# Designing an antibody Fv against the MTTase N-terminal domain

The target is the MTTase N-terminal domain of tRNA-2-methylthio-N(6)-dimethylallyladenosine synthase from *Ehrlichia chaffeensis*.

Target (residues cited without a prefix): QGLYIKSYGCQMNVYDSLIMENIIKPLGFTVVNEPSEANIVILNTCHIREKASEKLYSELGKMRKIQETKDLTIVVAGCVAQAEGEQIFARAPFVDIVVGPQSIHTLPELIIKARR

Starting Fv (heavy chain H: and light chain L:, each numbered sequentially): VH: QVQLVQSGAEVKKPGASVKVSCKASGYTFTLSAIHWVRQAPGQGLEWMGTIWVYSGETNYAQKFQGRVSMTRDTSTSTVYMELSSLRYEDTAVYYCARPGSNGDYFLRAALLVNLEYWGQGTLVTVSS VL: QSVLTQPASVSGSPGQSITISCTGTSSDVGYLDYVSWYQQHPGKAPKLMIYEDSKRSSGVSSRFSGSKSGNTASLTISGLQAEDEADYYCFSPLNRNTFVFGGGTKLTVL

Predicted complex (target, then binder):
Amino acid sequence: QGLYIKSYGCQMNVYDSLIMENIIKPLGFTVVNEPSEANIVILNTCHIREKASEKLYSELGKMRKIQETKDLTIVVAGCVAQAEGEQIFARAPFVDIVVGPQSIHTLPELIIKARR
Amino acid sequence: QVQLVQSGAEVKKPGASVKVSCKASGYTFTLSAIHWVRQAPGQGLEWMGTIWVYSGETNYAQKFQGRVSMTRDTSTSTVYMELSSLRYEDTAVYYCARPGSNGDYFLRAALLVNLEYWGQGTLVTVSS
Amino acid sequence: QSVLTQPASVSGSPGQSITISCTGTSSDVGYLDYVSWYQQHPGKAPKLMIYEDSKRSSGVSSRFSGSKSGNTASLTISGLQAEDEADYYCFSPLNRNTFVFGGGTKLTVL
Repeated sequence: QGLYIKSYGCQMNVYDSLIMENIIKPLGFTVVNEPSEANIVILNTCHIREKASEKLYSELGKMRKIQETKDLTIVVAGCVAQAEGEQIFARAPFVDIVVGPQSIHTLPELIIKARR
Repeated sequence: QVQLVQSGAEVKKPGASVKVSCKASGYTFTLSAIHWVRQAPGQGLEWMGTIWVYSGETNYAQKFQGRVSMTRDTSTSTVYMELSSLRYEDTAVYYCARPGSNGDYFLRAALLVNLEYWGQGTLVTVSS
Repeated sequence: QSVLTQPASVSGSPGQSITISCTGTSSDVGYLDYVSWYQQHPGKAPKLMIYEDSKRSSGVSSRFSGSKSGNTASLTISGLQAEDEADYYCFSPLNRNTFVFGGGTKLTVL
């Protein structure tokens, strides 16, 4: 079971990505370097600026194409997740989980529930 | 106040199509999904499908795949459900419904299941 | 036949407690989760009572409670009142993109 995390932006975002990696691995996932090898993709965004949102949705479009051909759980994390919240589901209905920085420790539970 | 107001009752012949409207107000129309649910006389509730308003993306119950089309018009804040090739067993009350908003909820599936807001229902009768 | 099985009817006397079950009955319904419960009086649209298995919707009496154990969700109504006489439906994800209602339970208050 592959885990792919792509991080965008600041140093805080890199720290959160390391935390997410460490708390998700015990669920039986191995970090992979390509989203096509993953069963979980996390797009971890730090920026709240409009350009960061456009890049997020562009990357989500790529993940959707992979999801159409394999079992893929799509997670949006970070500052954009906090700022936009459920609006991300409205724009990208194929996203399974949206989690802000203050809630990243709940990811193992959310992943188990989303994958049941 | 969130409000869903549906079009009026319809009488159709077998083989025809029907298009029911659901006009939304009291919230930002594009930020939600709308479900369509029907109920035949004396029967239970049956989920037909969902439309996400922003994208226009739809998911349909397999039973209706190929006969149902859900669309929206953001300029009038209205969603539509069209059911084609009508049969007598399609006689039912058709509801639109919208999930409620819960601030701390971060799972897609859980967001969609708490149908807090319902339209008044539209009776569609299929008869010769 | 719905993949969520509810008893067809349940009855109780005023003041009693009753429980309505909702059980996933098919391999296509994996793990029953995020169950919501609806009350429907004749001629009216359904009303959301319980969501996320156990959370009460705004304005719903504390006499209504929800729980889940394994692949069975339960709606419990304590202190039955005449106005509780209605049809009750559970609702749950079927898979990632689709949903299903239980077959419904008619509650009669004797």

All structures and effects on binding here are a prediction model's presumably reasonable estimates, not measurements.

## Trial 1

Glutamate in place of H:Tyr54 leaves predicted binding about the same. The tyrosine, in CDR-H2, rests against the target's helical Arg91. Glutamate keeps that contact and adds Ala90, but forms no salt bridge despite its complementary charge. The starting design remains the baseline.

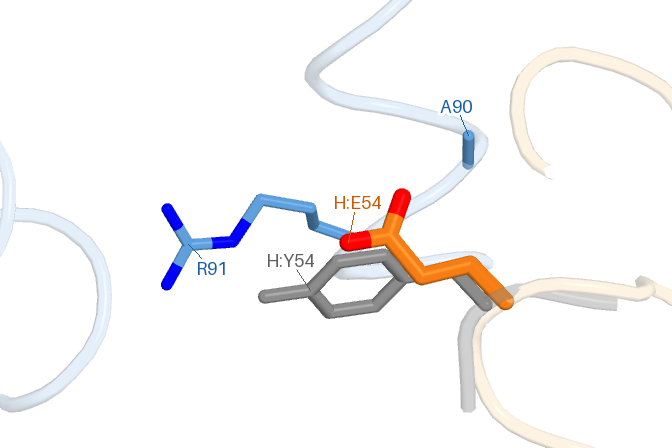
Glutamate in place of H:Tyr54 near Ala90 and Arg91, with the old side chain gray, the new one orange and target residues blue. Dashes in these pictures mark polar contacts in a single prediction; only those that persist from model to model count as bonds in the text.

## Trial 2

With arginine in place of L:Tyr31 and tyrosine in place of L:Arg96, the design is predicted to bind worse. In CDR-L1, L:Arg31 brings a positive charge close to the like-charged Arg116. In CDR-L3, L:Tyr96 gives up a salt bridge to Asp96 and a hydrogen bond to the Leu72 backbone, hydrogen bonding instead to Asp96 and the Phe94 backbone. Either electrostatic change could be costly, and neither mutation is kept.

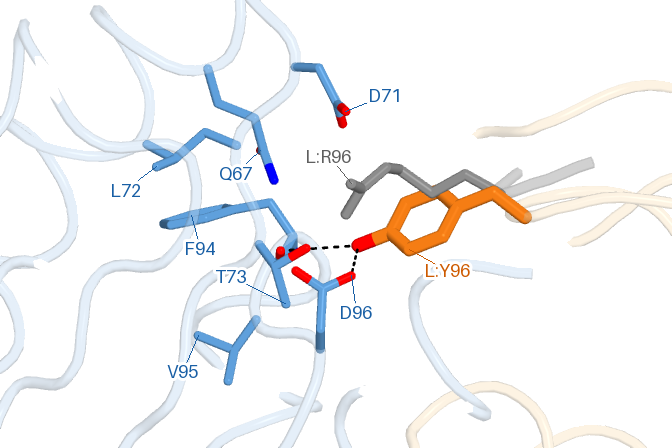
Tyrosine in place of L:Arg96, with Leu72, Phe94 and Asp96.

## Trial 3

Isoleucine in place of H:Trp52, together with phenylalanine in place of L:Tyr31, underperforms in silico. The broad tryptophan ring in CDR-H2 covers Phe89, Ala90 and Pro93, whereas isoleucine reaches only Pro93. L:Phe31 loses steady contact with Arg116. Reduced packing at either site may explain the result, and both mutations are dropped.

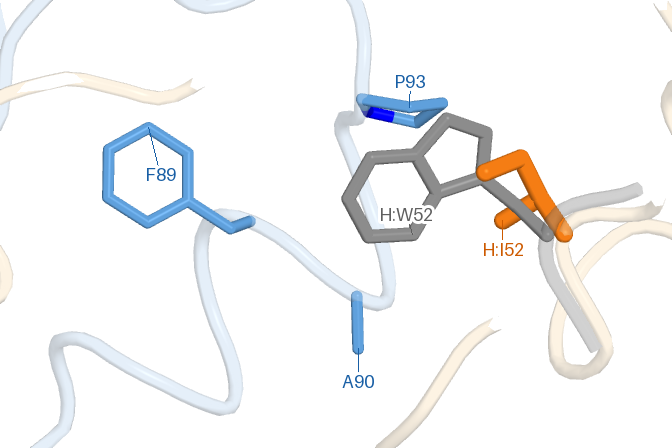
Isoleucine in place of H:Trp52, with Phe89, Ala90 and Pro93.

## Trial 4

Proline in place of H:Phe106 and phenylalanine in place of H:Leu111 make no real difference to predicted binding. Both lie in CDR-H3. The proline touches Leu110 and preserves the main-chain hydrogen bond to Val98, presumably through its carbonyl, since proline has no amide hydrogen. H:Phe111 retains contact with Glu86 but loses Phe89. The baseline stands.

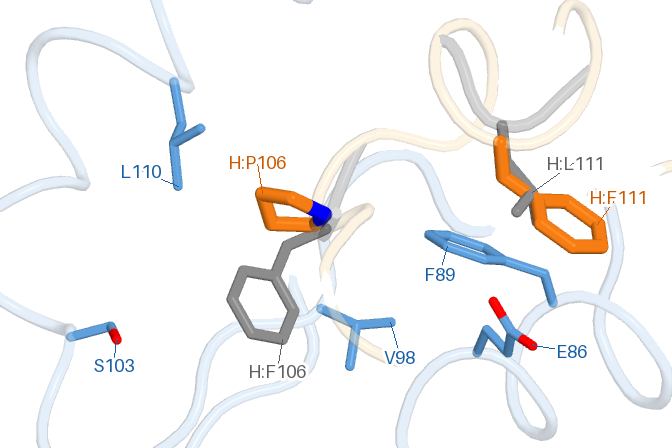
Proline in place of H:Phe106 and phenylalanine in place of H:Leu111, with Glu86, Phe89, Val98 and Leu110.

## Trial 5

Lysine in place of H:Arg108 is predicted to improve binding. This CDR-H3 residue lies against Phe89, hydrogen bonds to the Pro93 backbone and pairs its main chain with that of Asp96. Lysine preserves these interactions and the positive charge, while losing some packing against Pro93 and Asp96. Elsewhere, L:Arg96 gains a hydrogen bond to Thr73. The slimmer side chain may fit more easily, though the contacts offer no clear explanation. The mutation enters the baseline.

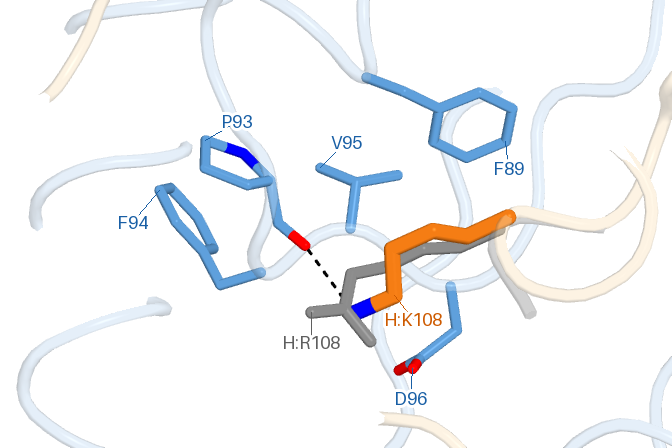
Lysine in place of H:Arg108, with Phe89, Pro93 and Asp96.

## Trial 6

Proline in place of H:Tyr105 yields a better predicted binder. The tyrosine only grazes Phe89, whereas proline nestles against Val99, Ser103 and Leu110. The surrounding CDR-H3 contacts shift: H:Ser101 and H:Asn102 gain hydrogen bonds to Glu86, while H:Phe106 leaves Ser103 and Leu110. The L:Arg96 bond to Thr73 disappears.

Proline's compact nonpolar ring seems to suit this largely hydrophobic patch, and its restricted backbone may help organize the loop. It is carried forward.

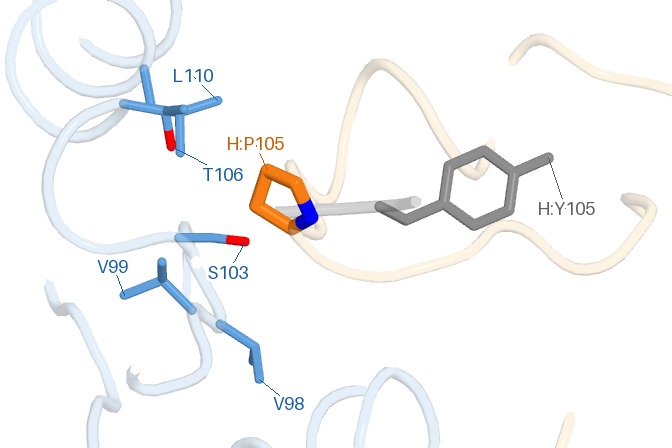
Proline in place of H:Tyr105 near Val99, Ser103 and Leu110, with the old binder overlaid on the new pose.

## Trial 7

With histidine in place of H:Asn102, predicted binding is essentially unchanged. Both residues hydrogen bond to Glu86 through the binder's backbone, which probably explains why the side chain can be exchanged. Asparagine stays.

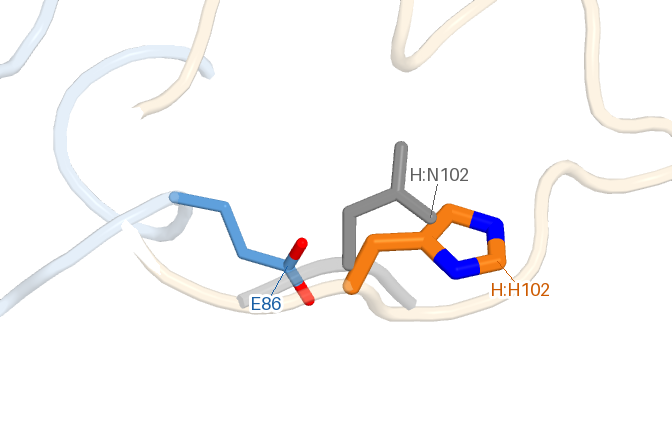
Histidine in place of H:Asn102, beside Glu86.

## Trial 8

Glutamate in place of L:Tyr31 performs on a par with the baseline in silico. It maintains contact with Arg116 and adds a salt bridge to it. An ion pair may repay little more than the cost of stripping water from its charges, so it need not beat an aromatic contact. Tyrosine is retained.

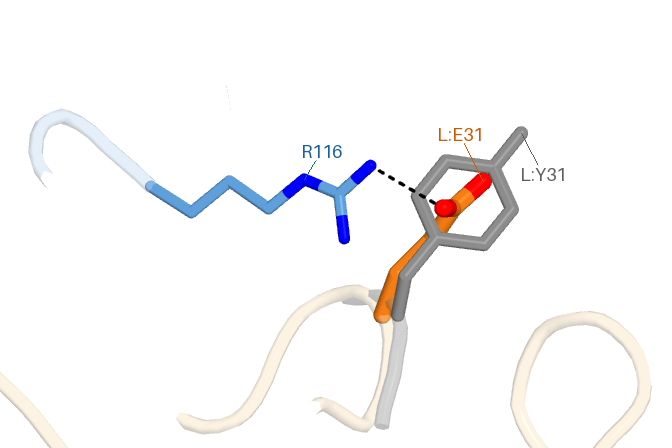
Glutamate in place of L:Tyr31, beside Arg116.

## Trial 9

The design with methionine in place of H:Phe106 is predicted to bind about as well as the baseline. Methionine covers Gly85, Glu86 and Phe89 as the ring does, and keeps the main-chain bond to Val98, although it no longer packs against that residue. The H:Asn102 bond to Glu86 is also lost. A flexible hydrophobic side chain appears adequate here, but is not adopted.

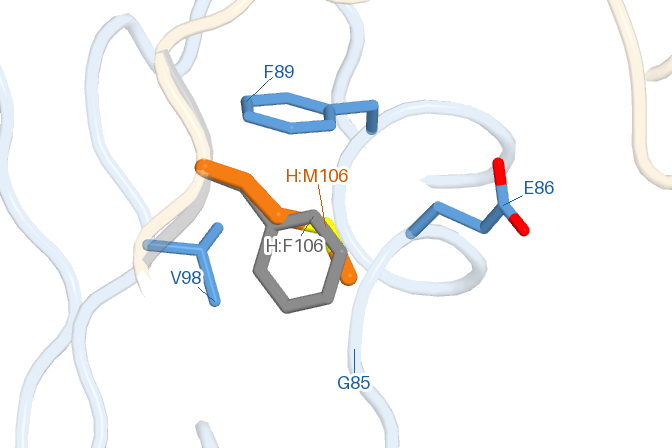
Methionine in place of H:Phe106, with Gly85, Glu86, Phe89 and Val98.

## Trial 10

Tyrosine in place of H:Glu57 has little effect on predicted binding. The glutamate, in CDR-H2, forms a salt bridge with the helical Arg64 and touches Pro93. Tyrosine lies against both, so its packing may compensate for the lost ion pair. The baseline keeps glutamate.

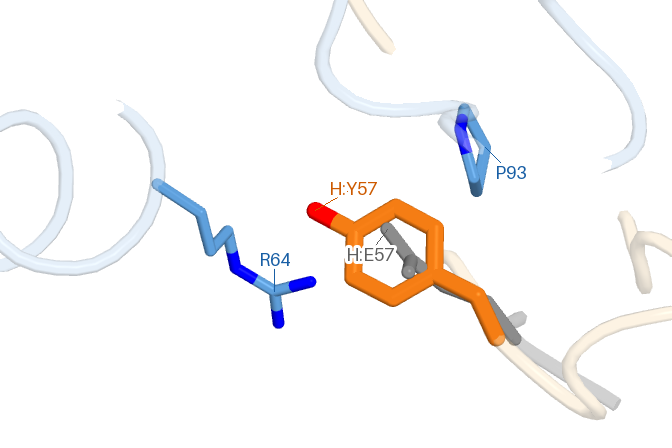
Tyrosine in place of H:Glu57, with Arg64 and Pro93.

## Trial 11

Aspartate in place of L:Tyr31, combined with phenylalanine in place of L:Arg96, makes a far poorer predicted binder. The short aspartate scarcely reaches Arg116. In the current baseline, L:Arg96 forms salt bridges with Asp71 and Asp96 and hydrogen bonds to the Leu72 backbone. Phenylalanine can do none of this and makes no lasting target contact. In CDR-H3, hydrogen bonds from H:Asn102 to Glu86 and from H:Asp104 to Gly100 also vanish.

Leaving the acidic pair without its partner is a plausible cause, although this trial does not separate the mutations. Both are discarded.

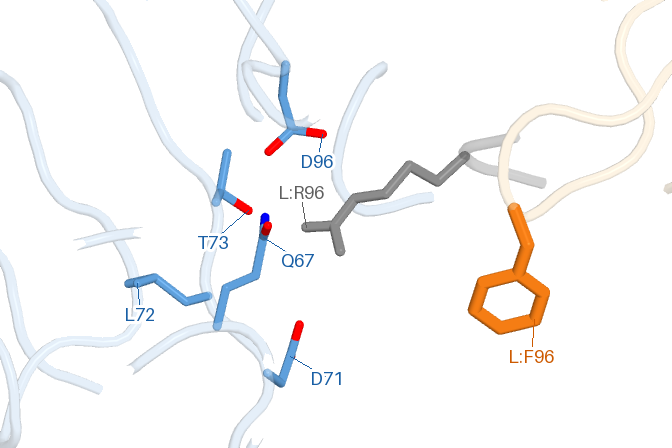
Phenylalanine in place of L:Arg96, with Asp71, Leu72 and Asp96.

## Trial 12

Methionine in place of H:Phe106 and glutamine in place of H:Leu107 are together predicted to impair binding. Methionine keeps the main-chain bond to Val98 but loses packing against Gly85 and Val98. Glutamine touches Ala114, as leucine does.

Since methionine alone is neutral in trial 9, the loss points to glutamine, or to its combination with methionine. A polar amide probably suits the nonpolar surface around Ala114 less well. Neither mutation is retained.

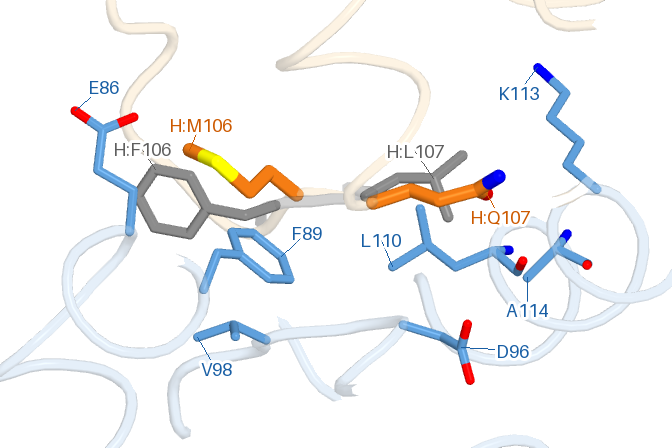
Methionine in place of H:Phe106 and glutamine in place of H:Leu107, with Glu86, Phe89, Val98 and Ala114.

## Trial 13

A design carrying proline in place of H:Asn102 and isoleucine in place of H:Leu111 is predicted to bind worse. Proline touches Glu86 but lacks the amide hydrogen needed to bond with it. Isoleucine holds on to Phe89 and loses Glu86. The hydrogen bonds from H:Ser101 to Glu86 and from H:Asp104 to Gly100 disappear too.

Trial 9 loses the H:Asn102 bond without penalty, so the wider disruption is a likelier explanation than that bond alone. The baseline is unchanged.

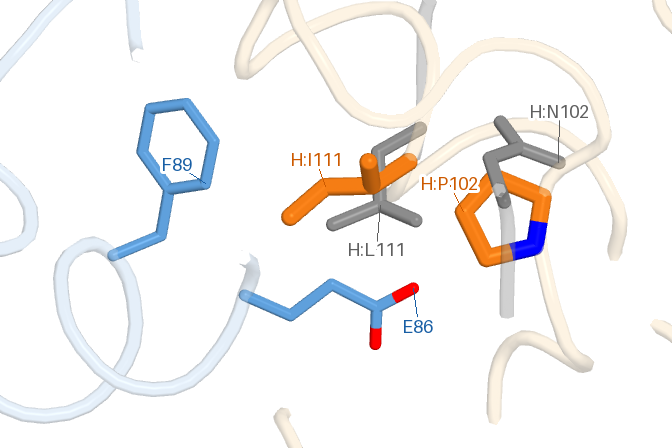
Isoleucine in place of H:Leu111 and proline in place of H:Asn102, with Glu86 and Phe89.

## Trial 14

With arginine in place of H:Ser101 and tyrosine in place of L:Arg96, the design underperforms by a wide margin in silico. H:Arg101 replaces serine's hydrogen bond to Glu86 with a salt bridge, while the neighboring H:Asn102 loses its bond. L:Tyr96 hydrogen bonds to Asp96 but forfeits the salt bridges to Asp71 and Asp96 and the bond to Leu72.

Trials 2, 11 and 14 all remove L:Arg96 and all fare worse, which suggests that its charge matters, although each includes a second mutation. This pair is set aside.

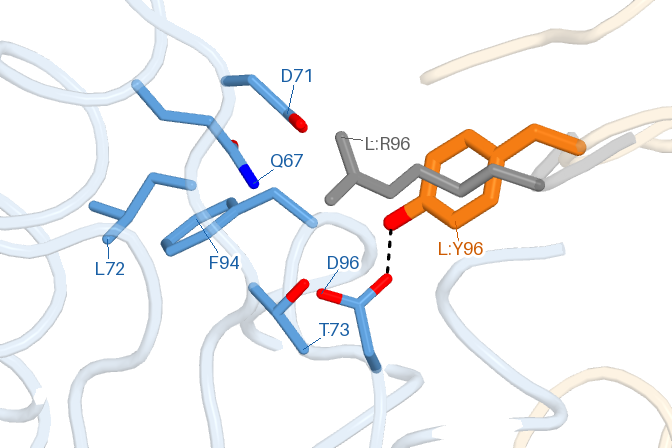
Tyrosine in place of L:Arg96, with Asp71, Leu72 and Asp96.

## Trial 15

Alanine in place of H:Leu31 neither improves nor impairs predicted binding appreciably. The smaller CDR-H1 residue still touches Gln87, and H:Leu107 gains contact with Ile97. Leucine's extra bulk seems to contribute little, but the baseline keeps it.

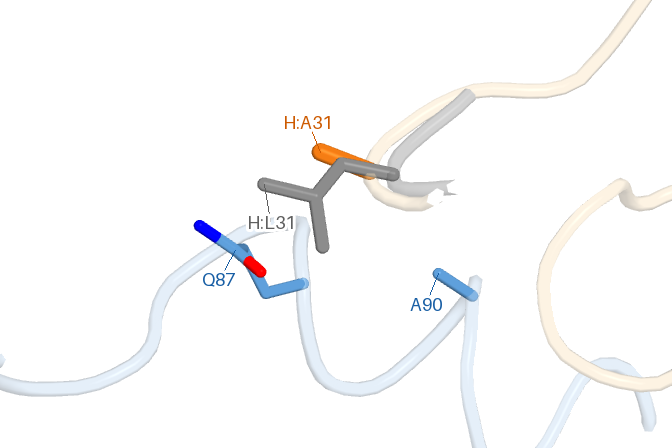
Alanine in place of H:Leu31, with Gln87 and Ala90.

## Trial 16

Serine in place of H:Leu31, along with tryptophan in place of H:Phe106, outperforms the baseline in silico. Serine only brushes Gln87 and Ala90. Tryptophan preserves the packing against Gly85, Glu86, Phe89 and Val98 and the main-chain bond to Val98. It also adds a hydrogen bond to Glu86, which an indole NH can donate and a phenyl ring cannot.

That pairing of nonpolar surface with a donor is an attractive explanation, but neither mutation is tested alone. Both join the baseline.

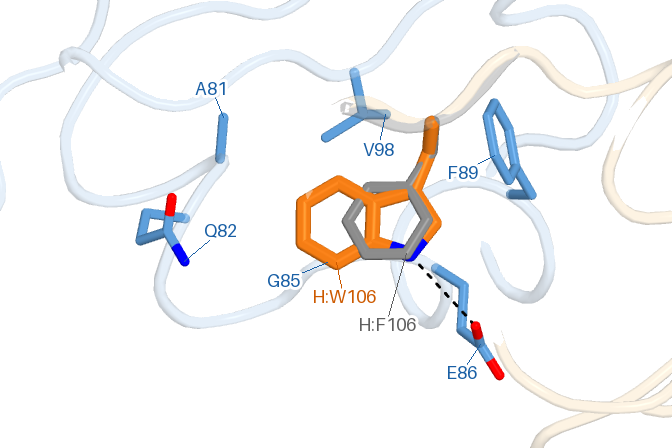
Tryptophan in place of H:Phe106, with Gly85, Glu86, Phe89 and Val98.

## Trial 17

Leucine in place of H:Trp52 and arginine in place of H:Lys108 give a poorer predicted binder. Like isoleucine in trial 3, leucine touches Pro93 but abandons Phe89 and Ala90. Arginine keeps lysine's contacts and adds Val95, while L:Asp33 loses its salt bridge to Lys113. Both mutations may contribute, since the first shrinks a nonpolar contact and the second reverses the favorable change of trial 5. Neither is kept.

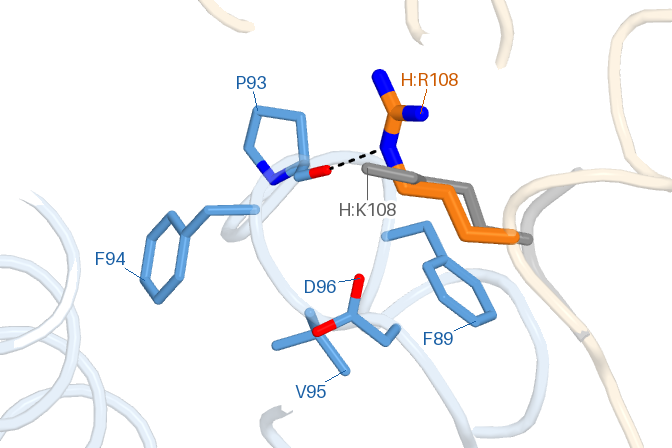
Arginine in place of H:Lys108, with Phe89, Pro93, Val95 and Asp96.

## The final design

The best design overall is that of trial 16, which carries H:Ser31, H:Pro105, H:Trp106 and H:Lys108 with the original light chain. It is predicted to bind far better than the starting Fv, and its interface is modelled with confidence.

Final sequence: VH: QVQLVQSGAEVKKPGASVKVSCKASGYTFTSSAIHWVRQAPGQGLEWMGTIWVYSGETNYAQKFQGRVSMTRDTSTSTVYMELSSLRYEDTAVYYCARPGSNGDPWLKAALLVNLEYWGQGTLVTVSS VL: QSVLTQPASVSGSPGQSITISCTGTSSDVGYLDYVSWYQQHPGKAPKLMIYEDSKRSSGVSSRFSGSKSGNTASLTISGLQAEDEADYYCFSPLNRNTFVFGGGTKLTVL

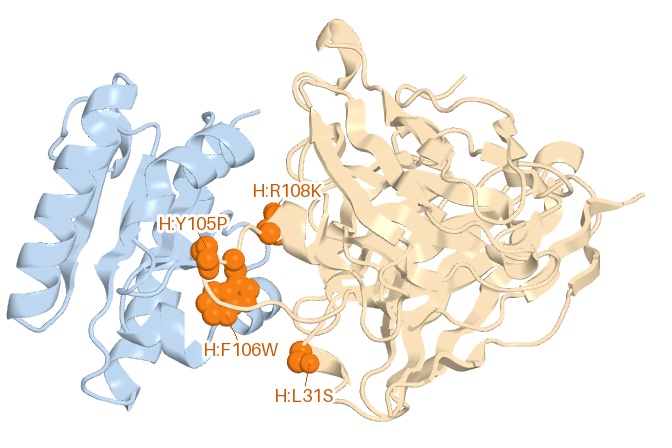
The final complex, with the target pale blue, the binder pale orange and side chains that differ from the start as orange spheres.

## What the target wants from a binder

The predictions favor a CDR-H3 that pairs its backbone with Val98 and Asp96 while covering the nearby nonpolar surface. Proline at H:105 suits the patch around Val99 and Leu110. H:106 accepts several nonpolar residues, and the best design uses tryptophan, which also hydrogen bonds to Glu86. Leucine is favored over glutamine at H:107, and lysine over arginine at H:108. H:Ser101 and the H:102 backbone supply further donors to Glu86, with H:Leu111 resting against Glu86 and Phe89.

Outside that loop, the predictions favor a broad aromatic at H:52 over Phe89, Ala90 and Pro93, and arginine at L:96 facing Asp71 and Asp96, although both lessons come from paired mutations. L:Asp33 complements the basic Lys113 and Arg116. Positions H:31, H:54, H:57 and L:31 each tolerate a substitution, and a new salt bridge need not improve predicted binding.

The changes to avoid, each seen only alongside another mutation, are an uncharged aromatic at L:96, a smaller aliphatic residue at H:52, a polar side chain at H:107, proline at H:102 and a positive charge at L:31 beside Arg116.